Minibinder mutations against a bacterial PAS domain S-box-containing protein

A cysteine on a strand is the most distinctive residue of this site on the target, a bacterial PAS domain S-box-containing protein. The site also takes in loops and helices that mix hydrophobic side chains with polar and charged ones. All structures and effects described here were computed, and none was confirmed by experiment.

Target sequence: MFQESAVGFIQKSSIGIHAVSPKGIIKYANQFELDILGYLEEEYVGHHVSEFQINDKCLNDMMEKLGEFKNLINYPSRVQGKNEIKYILYNSSVYEQGGEFIHTRCFGCEISQKVYEVLVEESAYLKG

Starting minibinder, 76 residues: SDEEEAKELFKKIMKLVDKLLKTSSPSAINQAFVYQNAAIQLYRYMKNKKKLKRVFKIFIEQLEDILEEAEKEENN

Predicted complex (target, then binder):
């Protein structure tokens, strides 16, 4: 029998996890994501994703794709942490019920700036 | 081929991760999981194998540095 709650297991995973509402509000973030970014829960959850995304074109592209129920697959992004910029590789999908967008499921793998720069070198808008 | 080279680099990454997971450094163990997660995602989905090799070479360099630091801490 699995002895841990599902929530407890997710909190201590080695991958960042968050959920975003249709209006762009962060509804949930696991403890691993909060620790990577350096935020207290109240500094991050309940806030709009635009407060943390450095590149508006990148954010708009991600929101458009997810709004169309398209997955993000290894999407490189720059995220404003409390003390420093973090580089995150997103894999995201949308939880829907009856065709209604309920929230995103966003999984973030931290990568180095050097890796990020290689991944985005051919995309002018991801660099911006 | 670029595919075969990327596969060999991926195997090397997994061996370095395994070594890090056997250290007594919680920081090194956590970093090993982070690198493992990113490597698996990129290996599974990245179609540009030439770029994947470049990324995996960077992973290896960074993992080797982490392992060296973790081993120094164990000897101190």
């Amino acid at each position: 029998m699995f002895q841990e709650s599902a929530v407890g297991f997710i909190q201590k995973s080695s991958i960042g996890i968050h959920a975003v509402s249709p209006k762009g509000i962060i509804k949930y973030a696991n403890q691993f994501e909060l620790d990577i970014l350096g935020y207290l829960e109240e500094e991050y959850v309940g806030h709009h994703v635009s407060e943390f995304q450095i590149n508006d074109k990148c954010l708009n592209d991600m929101m458009e794709k997810l709004g169309e129920f398209k997955n993000l697959i290894n999407y490189p992004s720059r995220v404003q942490g409390k003390n420093e910029i973090k580089y995150i590789l997103y894999n995201s999908s949308v939880y829907e019920q009856g065709g209604e967008f309920i929230h995103t499921r966003c999984f973030g793998c931290e990568i180095s700036q050097k890796v990020y720069e290689v991944l985005v070198e051919e995309s002018a808008y991801l660099k911006g | 081929s670029d595919e075969e080279e990327a596969k060999e680099l991926f195997k090397k990454i997994m061996k370095l991760v395994d070594k890090l997971l056997k250290t007594s450094s919680p920081s090194a163990i956590n970093q090993a999981f982070v690198y493992q997660n990113a490597a698996i995602q990129l290996y599974r989905y990245m179609k540009n194998k030439k770029k994947l090799k470049r990324v995996f070479k960077i992973f290896i360099e960074q993992l080797e540095d982490i392992l060296e630091e973790a081993e120094k801490e164990e000897n101190n």

The starting binder met the target mainly through two helices. Its helix 2 ran past target S14, E110, N74, L89 and I73, while its helix 3 lay along the target stretch from S112 to E122. Each design was made from, and compared with, the best sequence up to that point, called the parent sequence. All mutations were in the binder.

Q41->D in helix 2, together with R54->V in helix 3, made predicted binding much weaker. In the parent sequence, Q41 formed a backbone hydrogen bond to target N74, and R54 formed a salt bridge with target E121. The variant could not be placed reliably, so its contacts were unknown. Valine cannot form a salt bridge and aspartate adds a negative charge, but their effects could not be separated.

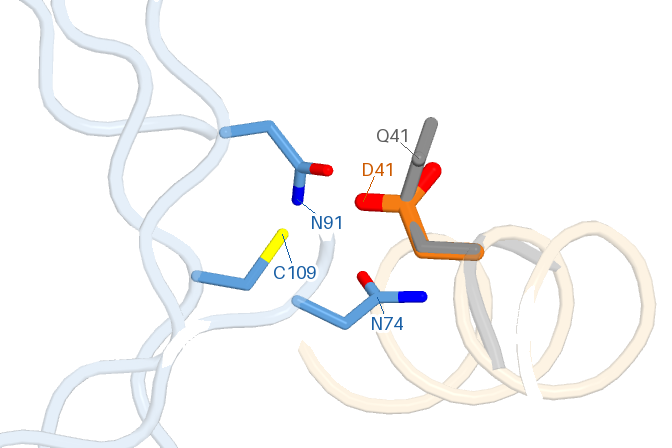
Q41->D overlaid on the parent's pose near target N74, N91 and C109, with the old side chain gray, the new one orange and target residues blue. In every panel, a dashed line is a polar contact in that particular model; the text counts only contacts that most of the models share.

K51->R in helix 3 was expected to reduce affinity. The lysine had rested against target V118 and E121 and paired with the charge of E122. No dependable pose emerged for the arginine variant. Since the positive charge was retained, the size or shape of the side chain may have mattered here.

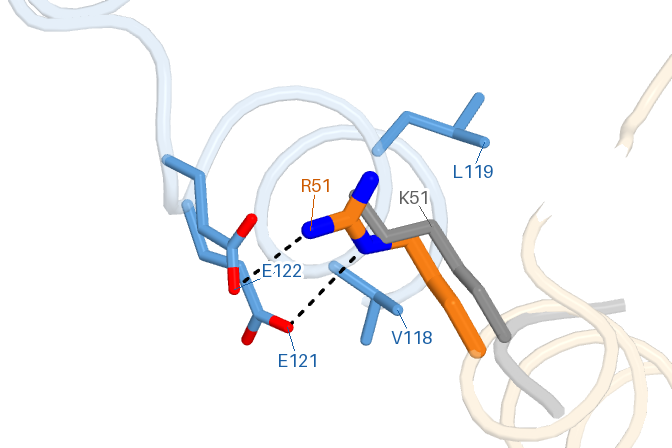
Binder K51->R beside target V118, L119, E121 and E122.

With Q62->Y in helix 3, computed binding went down sharply. The glutamine had been hydrogen-bonded to target S112. A bulky ring may have been unable to reproduce that bond, although the variant's placement was too uncertain to show this.

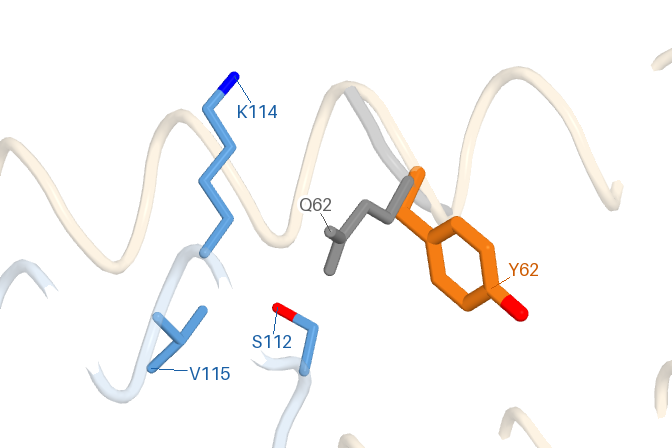
Binder Q62->Y beside target S112, K114 and V115.

F33->L in helix 2 caused the modelled interface to deteriorate. The phenylalanine had lain against target S14, and the new contacts could not be established. Leucine is also hydrophobic, but it lacks the broad, flat face that perhaps covered this part of the target loop.

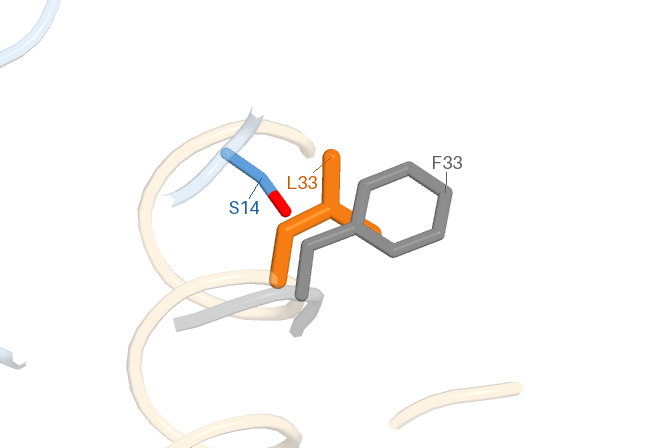
Binder F33->L next to target S14.

After L42->F in helix 2, predicted binding was weaker. The leucine had been tucked against target N74 and L89. The variant gave no trustworthy arrangement, leaving only the inference that a larger, rigid ring fitted that space less well.

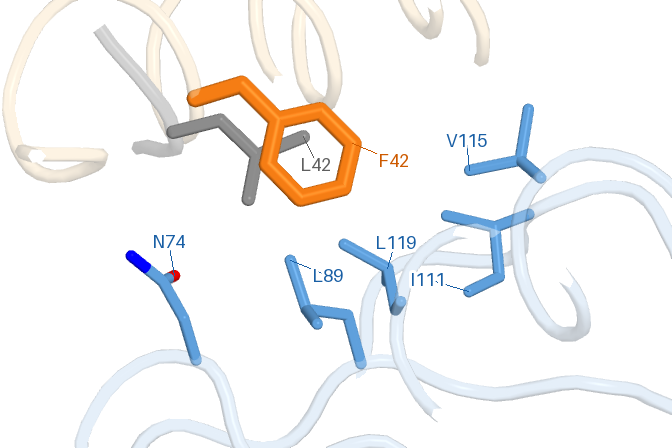
Binder L42->F with target N74, L89, I111, V115 and L119.

L42->K, at the same position, was expected to reduce affinity greatly. Again the complex was too uncertain to read. Lysine would bring a charge to where leucine had met the hydrophobic target L89, and shielding a charge from water without a partner is usually costly.

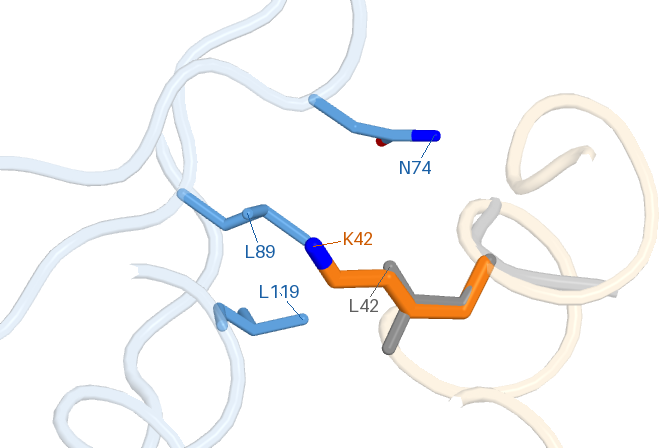
Binder L42->K overlaid on the parent's pose, with target N74, L89 and L119.

Q62->N sent computed binding down. Asparagine retains the amide with which glutamine can hydrogen-bond, but is one carbon shorter. It may have fallen short of target S112, though there was no reliable pose in which to check.

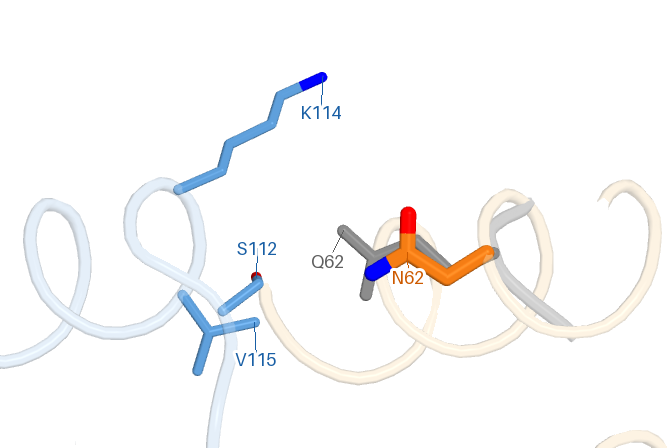
Binder Q62->N near target S112, K114 and V115.

With K51->Y, the modelled interface deteriorated. The tyrosine's contacts remained unresolved, but a neutral ring could not have replaced the lysine's salt bridge to target E122. Together with the arginine result, this suggested that both the charge and the slender shape of lysine suited the position.

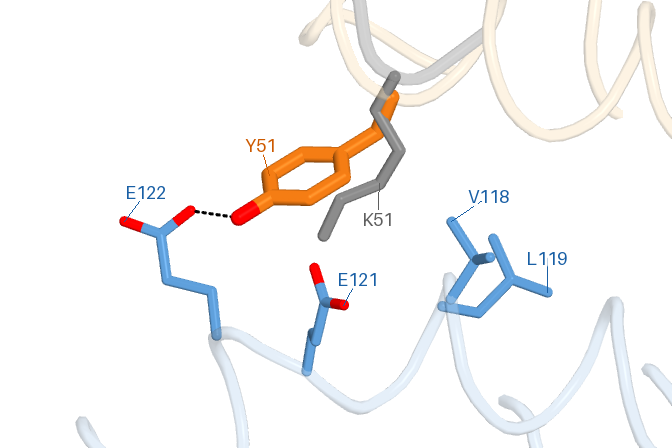
Binder K51->Y near target V118, L119, E121 and E122.

Q41->S made predicted binding much stronger. The serine preserved the backbone hydrogen bond to target N74 and added a side-chain hydrogen bond to the same residue. Elsewhere, binder V34 came into contact with target F32, and binder R54 with target V118. A small, neutral hydroxyl side chain probably let the helix settle closer than glutamine had allowed. This design became the parent sequence.

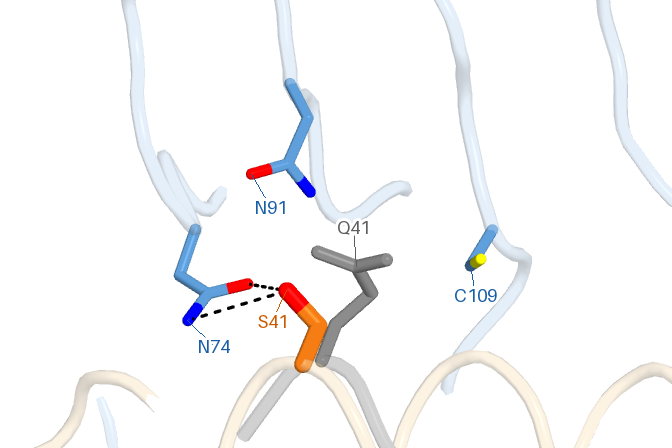
Binder Q41->S facing target N74, N91 and C109.

V34->N in helix 2 was expected to enhance affinity substantially. Valine had touched target F32 and E110. Asparagine did the same, reached target C109 and formed a hydrogen bond to the backbone of E110, which a valine side chain cannot do. Satisfying that backbone group on the target strand was a likely source of the gain. Binder N37 also picked up target I15 and C109, and binder K51 gained a salt bridge to target E121, while binder M46 and R54 drew away from target L119 and V118, respectively. The mutation was carried forward with S41.

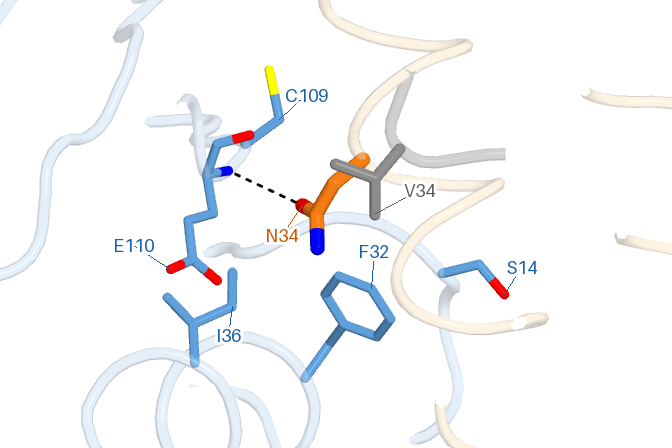
Binder V34->N among target S14, F32, I36, C109 and E110.

When I58->Q and E61->F were made together in helix 3, computed binding went down steeply. The isoleucine had covered target K114 and V115, whereas glutamine met only K114. Binder E61, salt-bridged to target K114 at the start, only grazed it in this parent, and phenylalanine found no lasting partner. The bridge from binder K51 to target E121 also disappeared. Lost hydrophobic contact with V115 was a plausible cause, but neither mutation was tested alone.

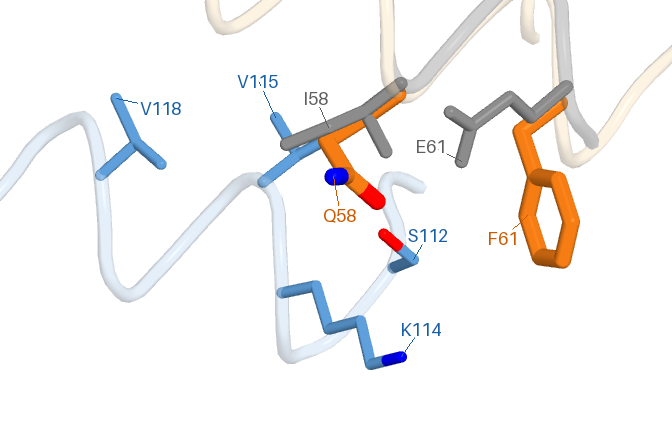
Binder I58->Q and E61->F with target S112, K114, V115 and V118.

A38->V in helix 2 weakened predicted binding. Alanine had just brushed target L89, C109 and I111, and valine pressed more fully against the last two. Helix 3 also gained contacts with target V118 and L119. However, binder F33 lost target S14, and binder N34 lost target F32 and C109. The added bulk seemed to prop that part of helix 2 away from the surface.

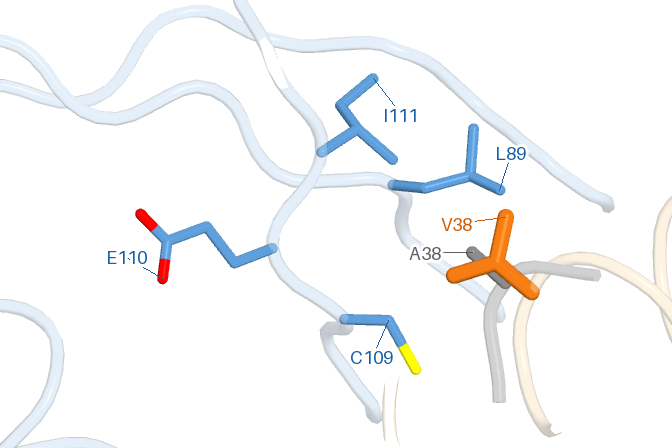
Binder A38->V opposite target L89, C109, E110 and I111.

E61->Y left computed binding essentially unchanged. The glutamate had been marginally in touch with target K114, and tyrosine made no consistent contact, while binder V55 lost its contact with target L119. Tolerance of a ring here hinted that I58->Q had been the costlier half of the earlier pair, although tyrosine is not identical to phenylalanine. The parent sequence kept E61.

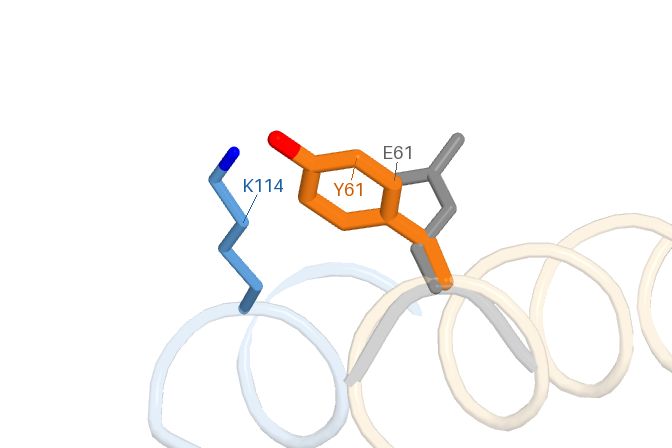
Binder E61->Y next to target K114.

K51->H was expected to lower affinity. In this parent, lysine formed salt bridges with target E121 and E122 and a hydrogen bond to the backbone of V118. Histidine, shorter and mostly uncharged, merely leaned on V118 and E122. Renewed contacts from binder M46 to target L119 and from binder R54 to target V118 apparently did not make up for the missing polar bonds.

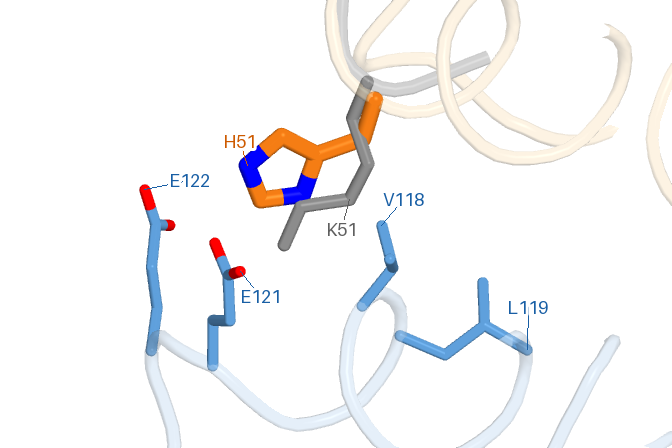
Binder K51->H with target V118, L119, E121 and E122.

With N30->F and F33->Y, both in helix 2, the modelled interface improved. N30 had touched only target F32, whereas phenylalanine spread across F32, D35 and I36 on the same target helix. Y33 held on to target S14 and also reached F32, although binder N34 lost target C109. Fuller coverage of this largely hydrophobic patch probably helped, but the gain could be assigned only to the pair. Both mutations entered the parent sequence.

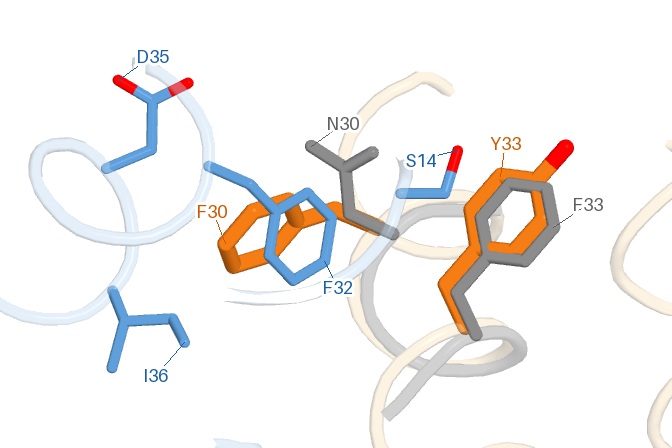
Binder N30->F and F33->Y with target S14, F32, D35 and I36.

Following N34->H, computed binding went down. Histidine maintained the asparagine's contacts with target F32 and E110, including the hydrogen bond to the backbone, and added target I36. The contacts therefore did not account for the decline.

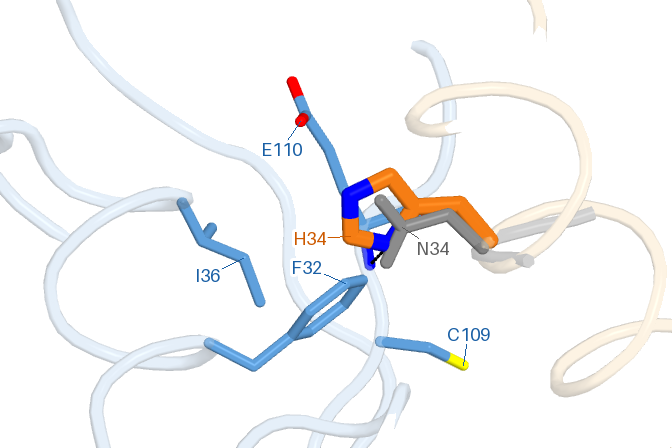
Binder N34->H among target F32, I36, C109 and E110.

N34->V combined with N37->Q in helix 2 left predicted binding far weaker. Valine stayed against target F32 and E110 but gave up the hydrogen bond to the E110 backbone. N37 had bonded to the backbone of target S14 and nestled against I15 and C109, while the longer glutamine only skimmed these residues. Binder F30, Y33 and K51 also lost, respectively, contact with target D35, contact with F32 and the salt bridge to E121. Valine had already fared worse than asparagine at position 34, so the separate cost of N37->Q remained unclear.

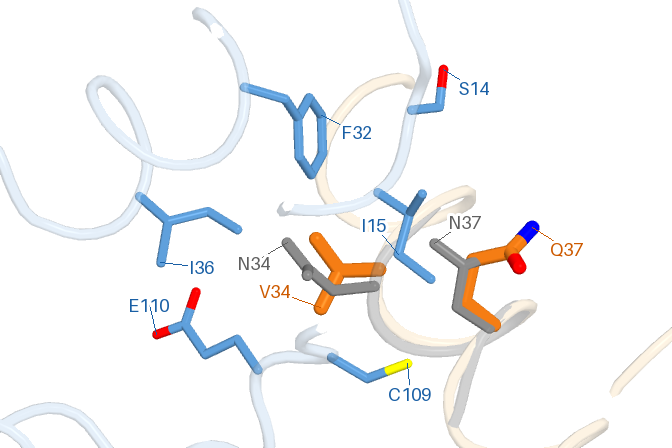
Binder N34->V and N37->Q with target S14, I15, F32, I36, C109 and E110.

The best design overall carried N30->F, F33->Y, V34->N and Q41->S. Its predicted binding was much stronger than that of the starting sequence, and its interface was modelled with confidence.

Final sequence: SDEEEAKELFKKIMKLVDKLLKTSSPSAIFQAYNYQNAAISLYRYMKNKKKLKRVFKIFIEQLEDILEEAEKEENN

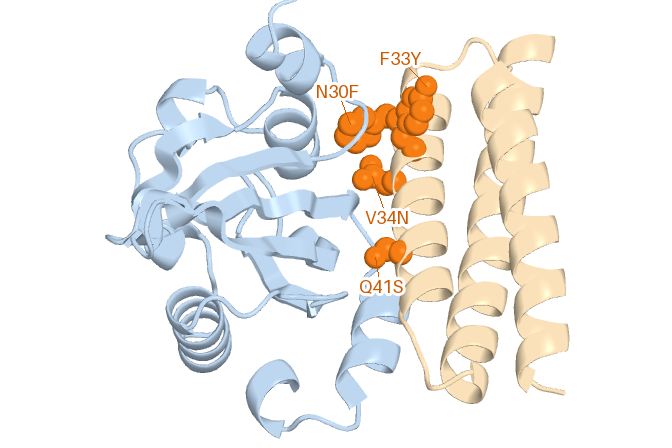
The whole final complex, with the target pale blue, the binder pale orange and the side chains that differ from the start as orange spheres.

Against this target, the predictions favored compact, neutral hydrogen-bonding side chains along binder helix 2. In the final model, S41 bonded to target N74 and N91, N34 to the backbone of target E110, and N37 to the backbone of target S14. They also favored the aromatic pair of binder F30 and Y33 around target F32, a small alanine at binder position 38, and leucine at position 42 against target N74 and L89. Binder Y45 and M46 touched target I73 and L119 but were never varied.

On binder helix 3, the predictions favored lysine at position 51 for target E121 and E122, and glutamine at position 62 for target S112. Between them, hydrophobic binder V55, I58 and F59 covered the area around target V115, and binder R54 paired with target E121, though none of these four was mutated alone. Binder position 61 tolerated tyrosine. The changes to avoid, as computed, were added bulk at binder position 38, a ring or a positive charge at 42, leucine at 33, valine or histidine at 34, and the replacements tried at 51 and 62, where even close chemical relatives were expected to reduce affinity.